Student: A tryptophan near the start of the chain marks our site on the target, a PemK-like protein from Oscillospiraceae.

The target sequence is: MKIWEIWFAKFPFEEDPSIEKERPVIILNVDPLEVLSVKVTSHKIRNEDEYDIAIEHWQEAGLRKPSVARISKAMFLDNNKFEYKIGTLHDDDKVSIFTKYKEYIERNN

The starting binder, a nanobody, is: QVQLQESGGGLVQAGGSLRLSCAASERITSFISVGWFRQAPGREREFLAQIYWILGRTYYAESVKDRTTISRDNAKNTVYLEMNNLNADDTGIYFCAAAVPSSSSPDGRFAYWGQGTQVTVSS

Modelled complex:
């Protein structure tokens, strides 16, 4: 498991965090204890979520549908939540996603 | 290009406390996290503590968690390590390190390291 890979992982529901759903996540950092992960969704970009960003090269990254990185739903996941690798982000998407992540951090910290 | 500089080391009496500073050449919020490590003579580098900006998450090595605090001051562009109740086993060189998503780090952990600051605990 490496930074910028996309993995299928158990991720808590927004409505009820005690319930988990398998979905794609982007790996932002790998620690011995936990993995910083960003939620991926196939929903279209919502005008109300300023920290959603389209994955431009979703097909090359191994995703089946046009997909969005939802930066506001980044979280730490245990290593045991990760099931299998889907692919790796294209370099242009790495840049755009990390830029949006930094914007989110500066506004919310 | 990113530079980290530790300070606050020196000679400390057993039972005393230390406060180390890690100053960065760019905004600390541009990193994913900052960590503190130490290396005693003849031993491998040891993780002590880490602070993430997202969700305010902090981590501590089990061996030091009861007496150690990592914190930050965004305005001073600085991360701190405080440690109490020092003993001789705490002697070593203390390093801060910054994590960014980079291919220069073998496992994507810490890409930038400071020069280190010596801490010596006397009885």
């Amino acid at each position: 498991m490496k930074i910028w890979e996309i993995w299928f992982a158990k991720f808590p529901f927004e409505e009820d965090p005690s319930i988990e759903k398998e979905r794609p996540v982007i790996i932002l950092n790998v620690d011995p204890l936990e993995v910083l992960s960003v939620k991926v969704t196939s929903h279209k970009i919502r005008n109300e979520d300023e920290y959603d960003i389209a994955i431009e090269h979703w097909q090359e990254a191994g995703l089946r549908k046009p997909s969005v990185a939802r930066i506001s739903k980044a979280m730490f996941l245990d290593n045991n939540k990760f099931e299998y690798k889907i692919g790796t982000l294209h370099d242009d998407d790495k840049v755009s996603i990390f830029t949006k992540y930094k914007e989110y951090i500066e506004r919310n910290n | 290009q990113v530079q980290l500089q530790e300070s606050g080391g020196g000679l400390v009496q057993a039972g005393g406390s230390l406060r180390l500073s890690c100053a960065a050449s760019e905004r600390i919020t541009s990193f994913i996290s900052v960590g503190w490590f130490r290396q005693a003579p003849g031993r491998e580098r040891e993780f002590l503590a880490q602070i993430y900006w997202i969700l305010g998450r902090t981590y501590y090595a089990e061996s030091v968690k009861d007496r150690t605090t990592i914190s930050r001051d965004n305005a001073k562009n600085t991360v701190y390590l405080e440690m109490n109740n020092l003993n001789a086993d705490d002697t070593g060189i203390y390093f801060c390190a910054a994590a960014v998503p980079s291919s220069s780090s073998p496992d994507g952990r810490f890409a930038y390291w400071g020069q280190g600051t010596q801490v010596t605990v006397s009885s």

Tutor: All structures and binding effects here are computed rather than measured, and may be mistaken. Nanobody numbering is sequential, and mutations always refer to the binder.

Student: Does binding get better or worse with p.Arg27Tyr + p.Gln50Ile?

Tutor: Much worse, the prediction says. Arg27 in CDR1 forms a salt bridge with target Glu106, which neutral tyrosine cannot replace. Gln50 in CDR2 only grazes the target. The mutant has no reliable pose, so blaming the lost charge is an inference.

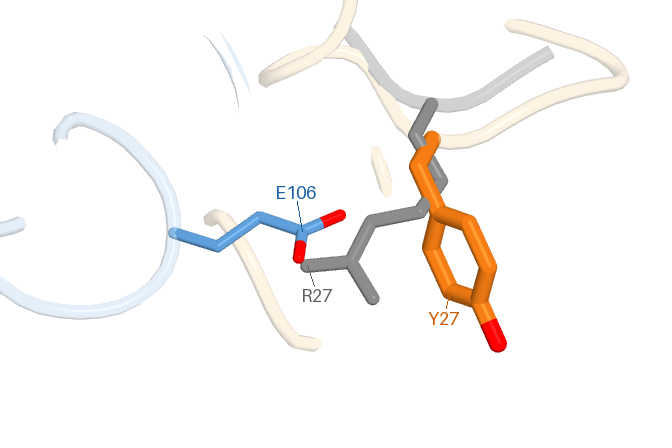
p.Arg27Tyr beside target Glu106, with the old side chain gray, the new one orange and the target blue. Each close-up shows one of several predicted models, with close polar atoms joined by dashes; the description keeps to bonds found in a majority of the models.

Student: Would you expect p.Ile32Leu + p.Pro101Leu to destabilise the complex?

Tutor: Yes, I expect severe destabilisation. Ile32 in CDR1 rests against target Asn29 and Phe98, and Pro101 in CDR3 against target Ile3, Trp4 and Phe98. Leucine keeps both positions hydrophobic, and no dependable structure emerges to explain the loss.

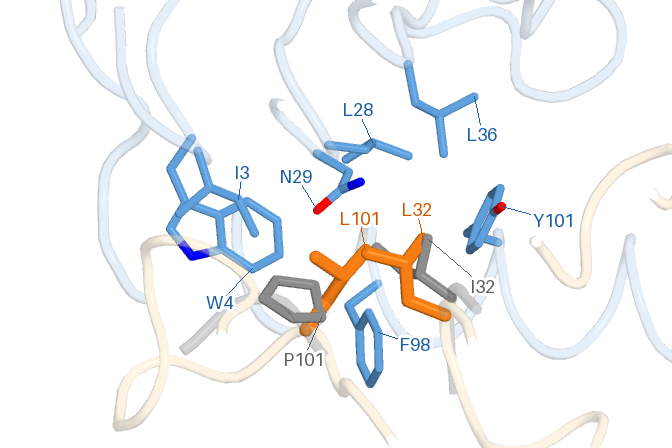
p.Ile32Leu + p.Pro101Leu near target Trp4, Asn29 and Phe98.

Student: Is p.Thr29Ser + p.Pro101Leu a gain-of-affinity mutant?

Tutor: No, predicted affinity falls sharply. Serine lacks a methyl group that binder Thr29 may use against target Ile105, while removing proline could loosen CDR3. The new contacts are uncertain.

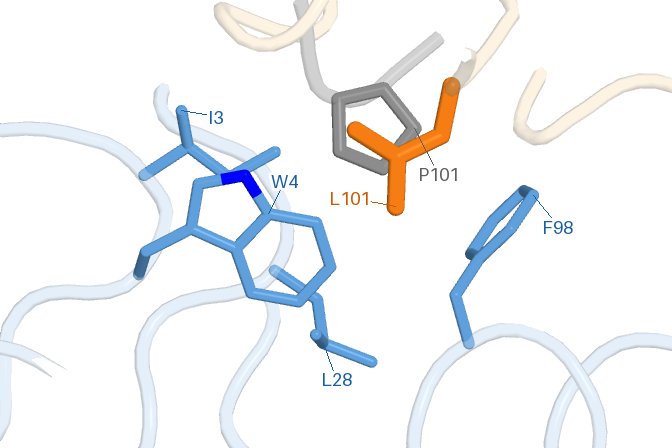
p.Pro101Leu near target Ile3, Trp4, Leu28 and Phe98.

Student: Tell me what p.Thr29Val + p.Ile32Leu does to affinity.

Tutor: It lowers predicted affinity greatly. Valine keeps threonine's shape beside target Ile105 but loses the hydroxyl, and leucine moves a branch beside target Phe98. Without a trustworthy pose, neither can be singled out.

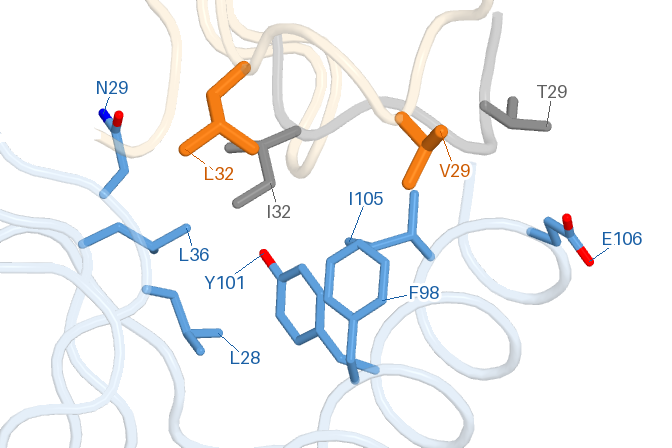
p.Thr29Val + p.Ile32Leu near target Phe98, Ile105 and Glu106.

Student: With p.Arg27Asn + p.Tyr52Trp, is binding tightened or loosened?

Tutor: Greatly loosened, as modelled, with no settled pose. Tyr52 in CDR2 hydrogen-bonds to target Asn29 and Asp31 and lies against Leu36 and Phe76. Tryptophan is bulkier and lacks its hydroxyl, while asparagine cannot form the salt bridge to target Glu106. Either could matter.

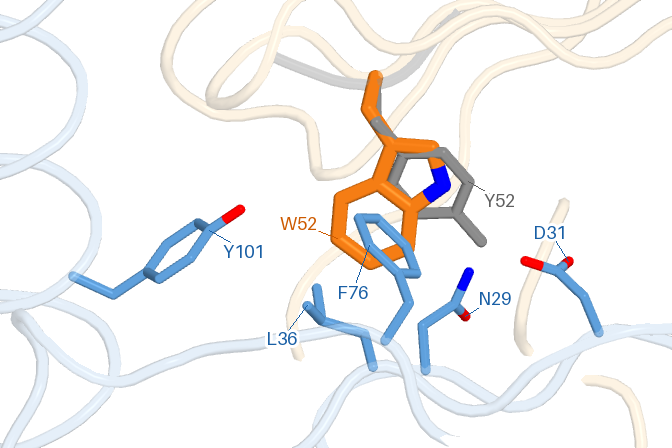
p.Tyr52Trp, overlaid on the earlier pose, near target Asn29, Asp31 and Phe76.

Student: Is binding better or worse with p.Gln50His + p.Pro101Leu?

Tutor: It is predicted to be far worse. Histidine puts a ring where glutamine skims target Asn29 and Asp31, and leucine replaces the proline beside target Trp4. The mutant's placement is unclear, and so is the cause.

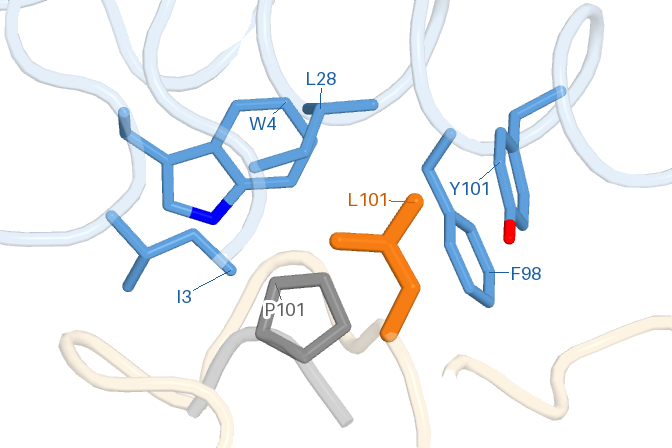
p.Pro101Leu near target Trp4, Phe98 and Tyr101.

Student: Would p.Ile32Tyr + p.Pro101Gln destabilise the complex?

Tutor: Yes, markedly, in the prediction. Both original side chains touch target Phe98. A larger ring and a polar amide may suit that greasy patch poorly, though no reliable pose confirms it.

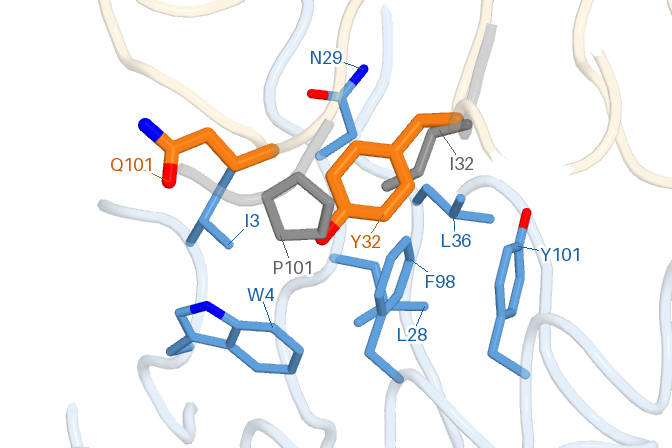
p.Ile32Tyr + p.Pro101Gln, overlaid on the earlier pose, near target Trp4, Asn29 and Phe98.

Student: Does p.Ile32Leu + p.Tyr59Ile gain affinity?

Tutor: Yes, predicted affinity improves, and this becomes the current lead. Binder Leu32 keeps target Asn29 and Phe98 and adds Leu28 and Tyr101. In CDR2, Ile59 gives up tyrosine's hydrogen bond to target Glu34 but touches Asp31 and Glu34, while binder Gln50 gains a hydrogen bond to that aspartate. Broader packing may help, but Leu32 also appears in two losing mutants, so its partner seems to matter.

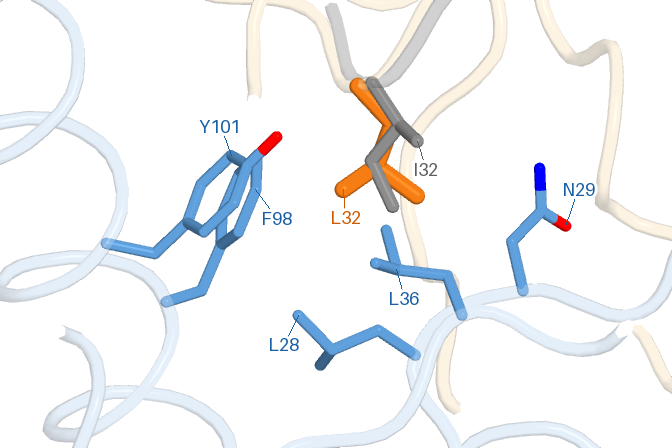
p.Ile32Leu near target Leu28, Asn29, Phe98 and Tyr101.

Student: What does p.Leu32Val + p.Trp53Tyr do to the current lead's affinity?

Tutor: It lowers computed affinity steeply, leaving no convincing pose. Both side chains shrink, so valine may fall short of target Leu28 and Tyr101, and tyrosine in CDR2 may cover less of target Ile105.

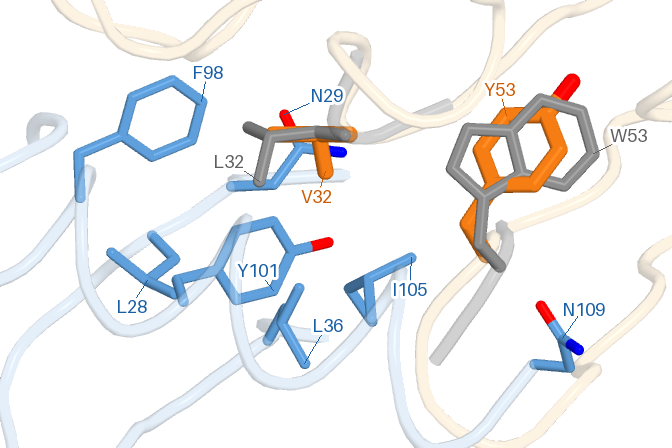
p.Leu32Val + p.Trp53Tyr near target Leu28, Tyr101 and Ile105.

Student: Does p.Ser30Arg + p.Ser102Asp tighten or loosen binding?

Tutor: It loosens predicted binding considerably. Ser30 in CDR1 brushes target Phe98 and Lys102, and Ser102 in CDR3 brushes target Trp4. Arginine might repel the lysine, and aspartate is costly to bury, but the new arrangement is unresolved.

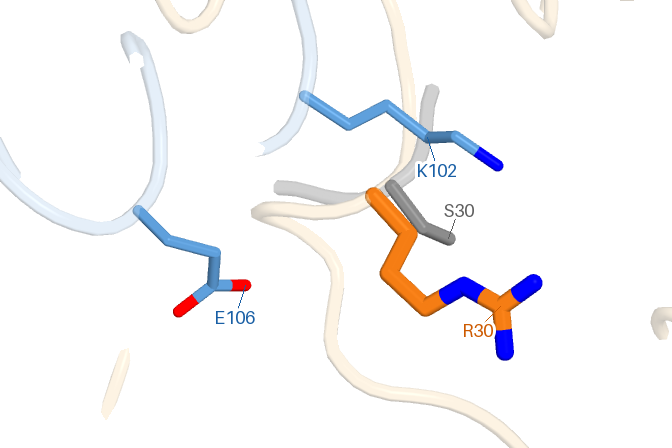
p.Ser30Arg, overlaid on the earlier pose, near target Lys102 and Glu106.

Student: Does p.Thr29Ser + p.Ile54Leu bind better or worse?

Tutor: Far worse, by prediction. In the current lead, Thr29 touches target Ile105 and hydrogen-bonds to Glu106. Ile54 in CDR2 nestles among target Leu36, Ala74, Phe76, Tyr101, Tyr104 and Ile105. Such a pocket may be sensitive to branching, although the mutant cannot be placed reliably.

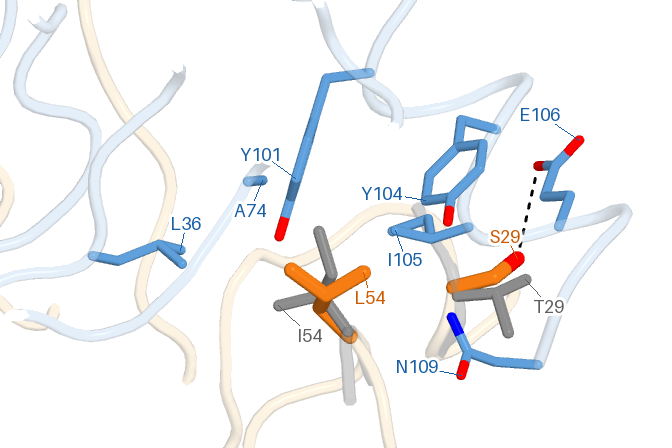
p.Thr29Ser + p.Ile54Leu near target Leu36, Tyr104, Ile105 and Glu106.

Student: Should p.Leu32Ile + p.Tyr52Lys destabilise the complex?

Tutor: Yes, strong destabilisation is expected, with no clear pose. Binder position 32 reverts to isoleucine. Lysine might pair with target Asp31, but probably cannot reproduce the tyrosine ring's fit against target Leu36 and Phe76.

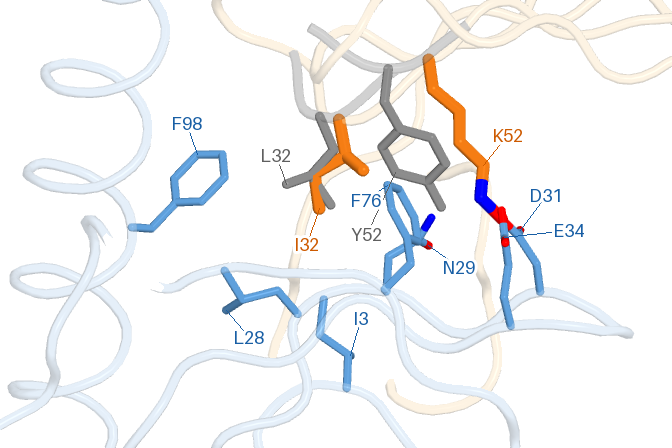
p.Leu32Ile + p.Tyr52Lys near target Asn29, Asp31, Phe76 and Phe98.

Student: Is p.Thr29Arg + p.Arg109Ala a gain in affinity?

Tutor: No, modelled affinity drops heavily. A long arginine replaces the compact threonine at target Ile105 and Glu106, while alanine trims a CDR3 side chain that lightly touches target Ile3 and Asn29 through Asp31. No credible pose shows which matters.

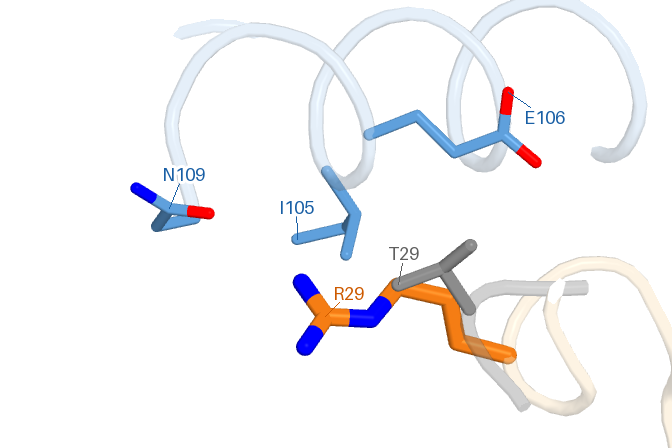
p.Thr29Arg near target Ile105, Glu106 and Asn109.

Student: Tell me how p.Ser30Trp + p.Trp53Tyr affects affinity.

Tutor: It lowers predicted affinity a great deal. Tryptophan may crowd target Phe98 and Lys102, and tyrosine again offers target Ile105 a smaller ring. The geometry is too uncertain to say more.

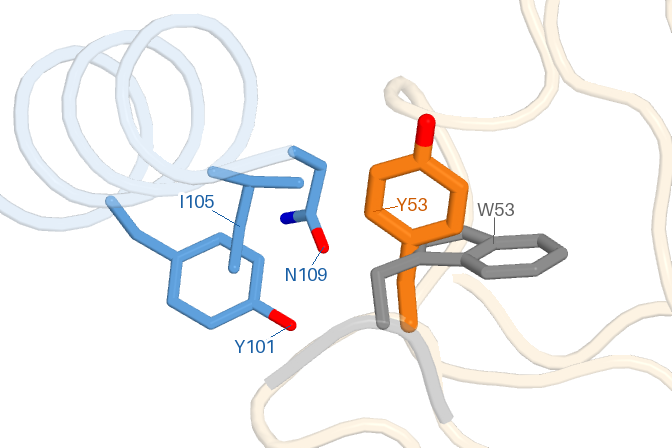
p.Trp53Tyr near target Tyr101, Ile105 and Asn109.

Student: With p.Pro101Phe + p.Ser103Trp, is binding tighter or looser?

Tutor: Much looser, as computed. Binder Phe101 reaches target Ile3, Leu28, Phe98 and Tyr101 but leaves Trp4. Binder Trp103 covers target Lys94, Val95 and Phe98, where serine made little contact, and Trp53 gains a backbone hydrogen bond to target Asn109. However, binder Leu32 loses target Phe98 and Tyr101, and binder Thr29 loses its hydrogen bond. The large rings may displace CDR1.

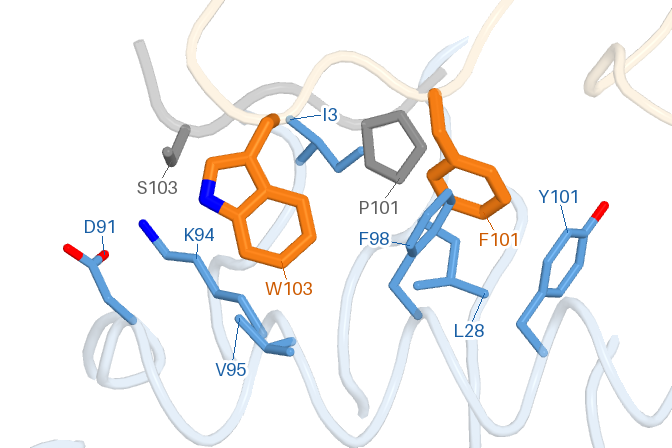
p.Pro101Phe + p.Ser103Trp near target Leu28, Lys94, Val95 and Phe98.

Student: Does binding get worse or better with p.Pro101Leu + p.Ser103Pro?

Tutor: Better, the prediction says, making this the current lead. Binder Leu101 keeps target Trp4 and Phe98 and adds Leu28 and Tyr101, while Pro103 settles against target Lys94, Val95 and Phe98. Backbone hydrogen bonds join binder Ser102 to target Trp4 and binder Trp53 to target Asn109.

Binder Thr29 again loses its hydrogen bond, and Leu32 its contact with target Phe98, so those losses alone cannot explain the previous mutant. Given the earlier losses with Leu101, it may need the new proline to stiffen the loop, or the mutations already carried forward.

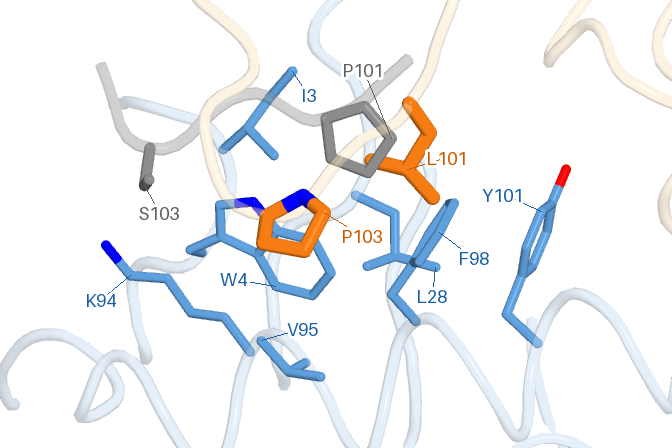
p.Pro101Leu + p.Ser103Pro near target Trp4, Leu28, Val95 and Phe98.

Student: Would you expect p.Arg27Lys + p.Pro103Arg to destabilise the complex?

Tutor: Yes, the modelled complex is far less stable. Binder Lys27 keeps the charge but loses the salt bridge to target Glu106. Binder Arg103 still touches target Lys94 and Val95 but leaves Phe98, and may suffer from the neighbouring positive charge.

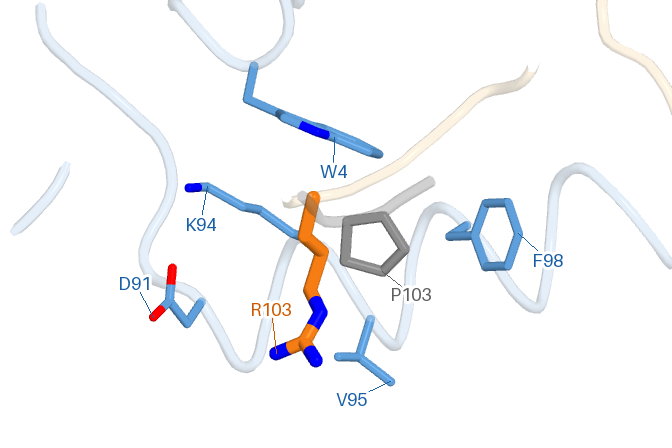
p.Pro103Arg near target Lys94, Val95 and Phe98.

Student: Is p.Thr29Leu + p.Pro103Glu a gain-of-affinity mutant?

Tutor: No, predicted affinity is much reduced. Binder Leu29 keeps target Ile105 and adds Asn109, against which binder Trp53 stops packing. Binder Glu103 forms a salt bridge with target Lys94 but abandons Val95 and Phe98. An ion pair may be poor compensation for hydrophobic contact and loop rigidity.

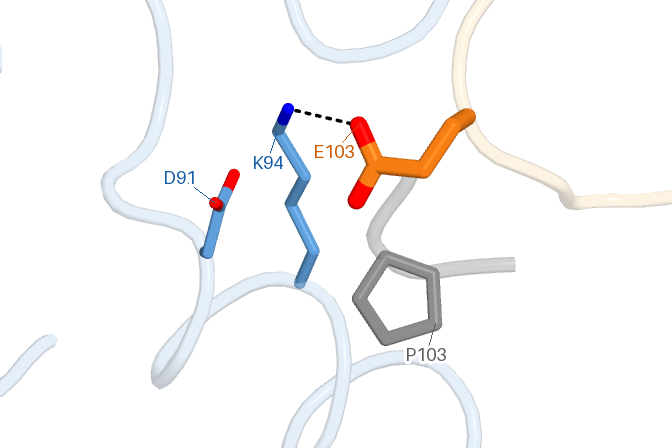
p.Pro103Glu near target Asp91 and Lys94, with the old binder overlaid on the new pose.

Student: Which design is best overall?

Tutor: The one carrying p.Ile32Leu + p.Tyr59Ile + p.Pro101Leu + p.Ser103Pro. Its predicted binding is far better than the starting design's, with moderate confidence in the interface.

Its sequence is: QVQLQESGGGLVQAGGSLRLSCAASERITSFLSVGWFRQAPGREREFLAQIYWILGRTIYAESVKDRTTISRDNAKNTVYLEMNNLNADDTGIYFCAAAVLSPSSPDGRFAYWGQGTQVTVSS

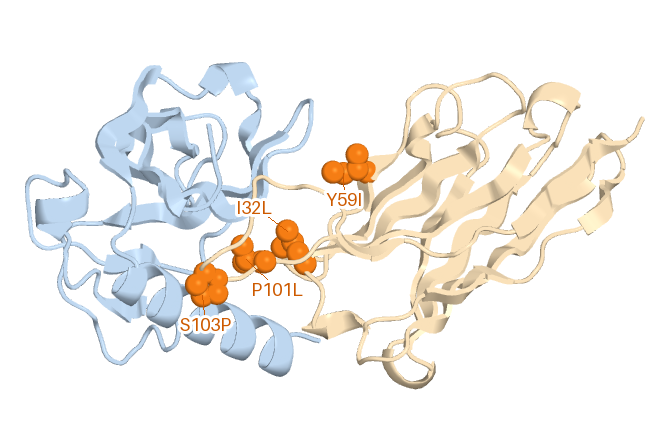
The final complex, with the target pale blue, the binder pale orange and the mutated side chains as orange spheres.

Student: What does this target want from a binder?

Tutor: The predictions favour medium-sized hydrophobic side chains around target Phe98, with binder Leu101 and Pro103 together spanning the patch from Trp4 to Val95. They also favour binder Leu32 with Ile59, although in the final model Leu32 mainly touches target Asn29 and Ile59 makes no prominent contact. All these mutations come in pairs, so none earns credit alone.

In CDR2, the favoured design keeps Ile54 in its hydrophobic pocket, Trp53 on target Ile105, Leu55 on target Phe76, and Tyr52 hydrogen-bonded to target Asn29 and Asp31. Binder Arg27 and Arg57 pair with target Glu106 and Glu34, respectively. The predictions disfavour mutants that replace binder Arg27, Thr29 or Tyr52 through Ile54, enlarge Ser30, put a charge at 103, or place large aromatic rings at both 101 and 103.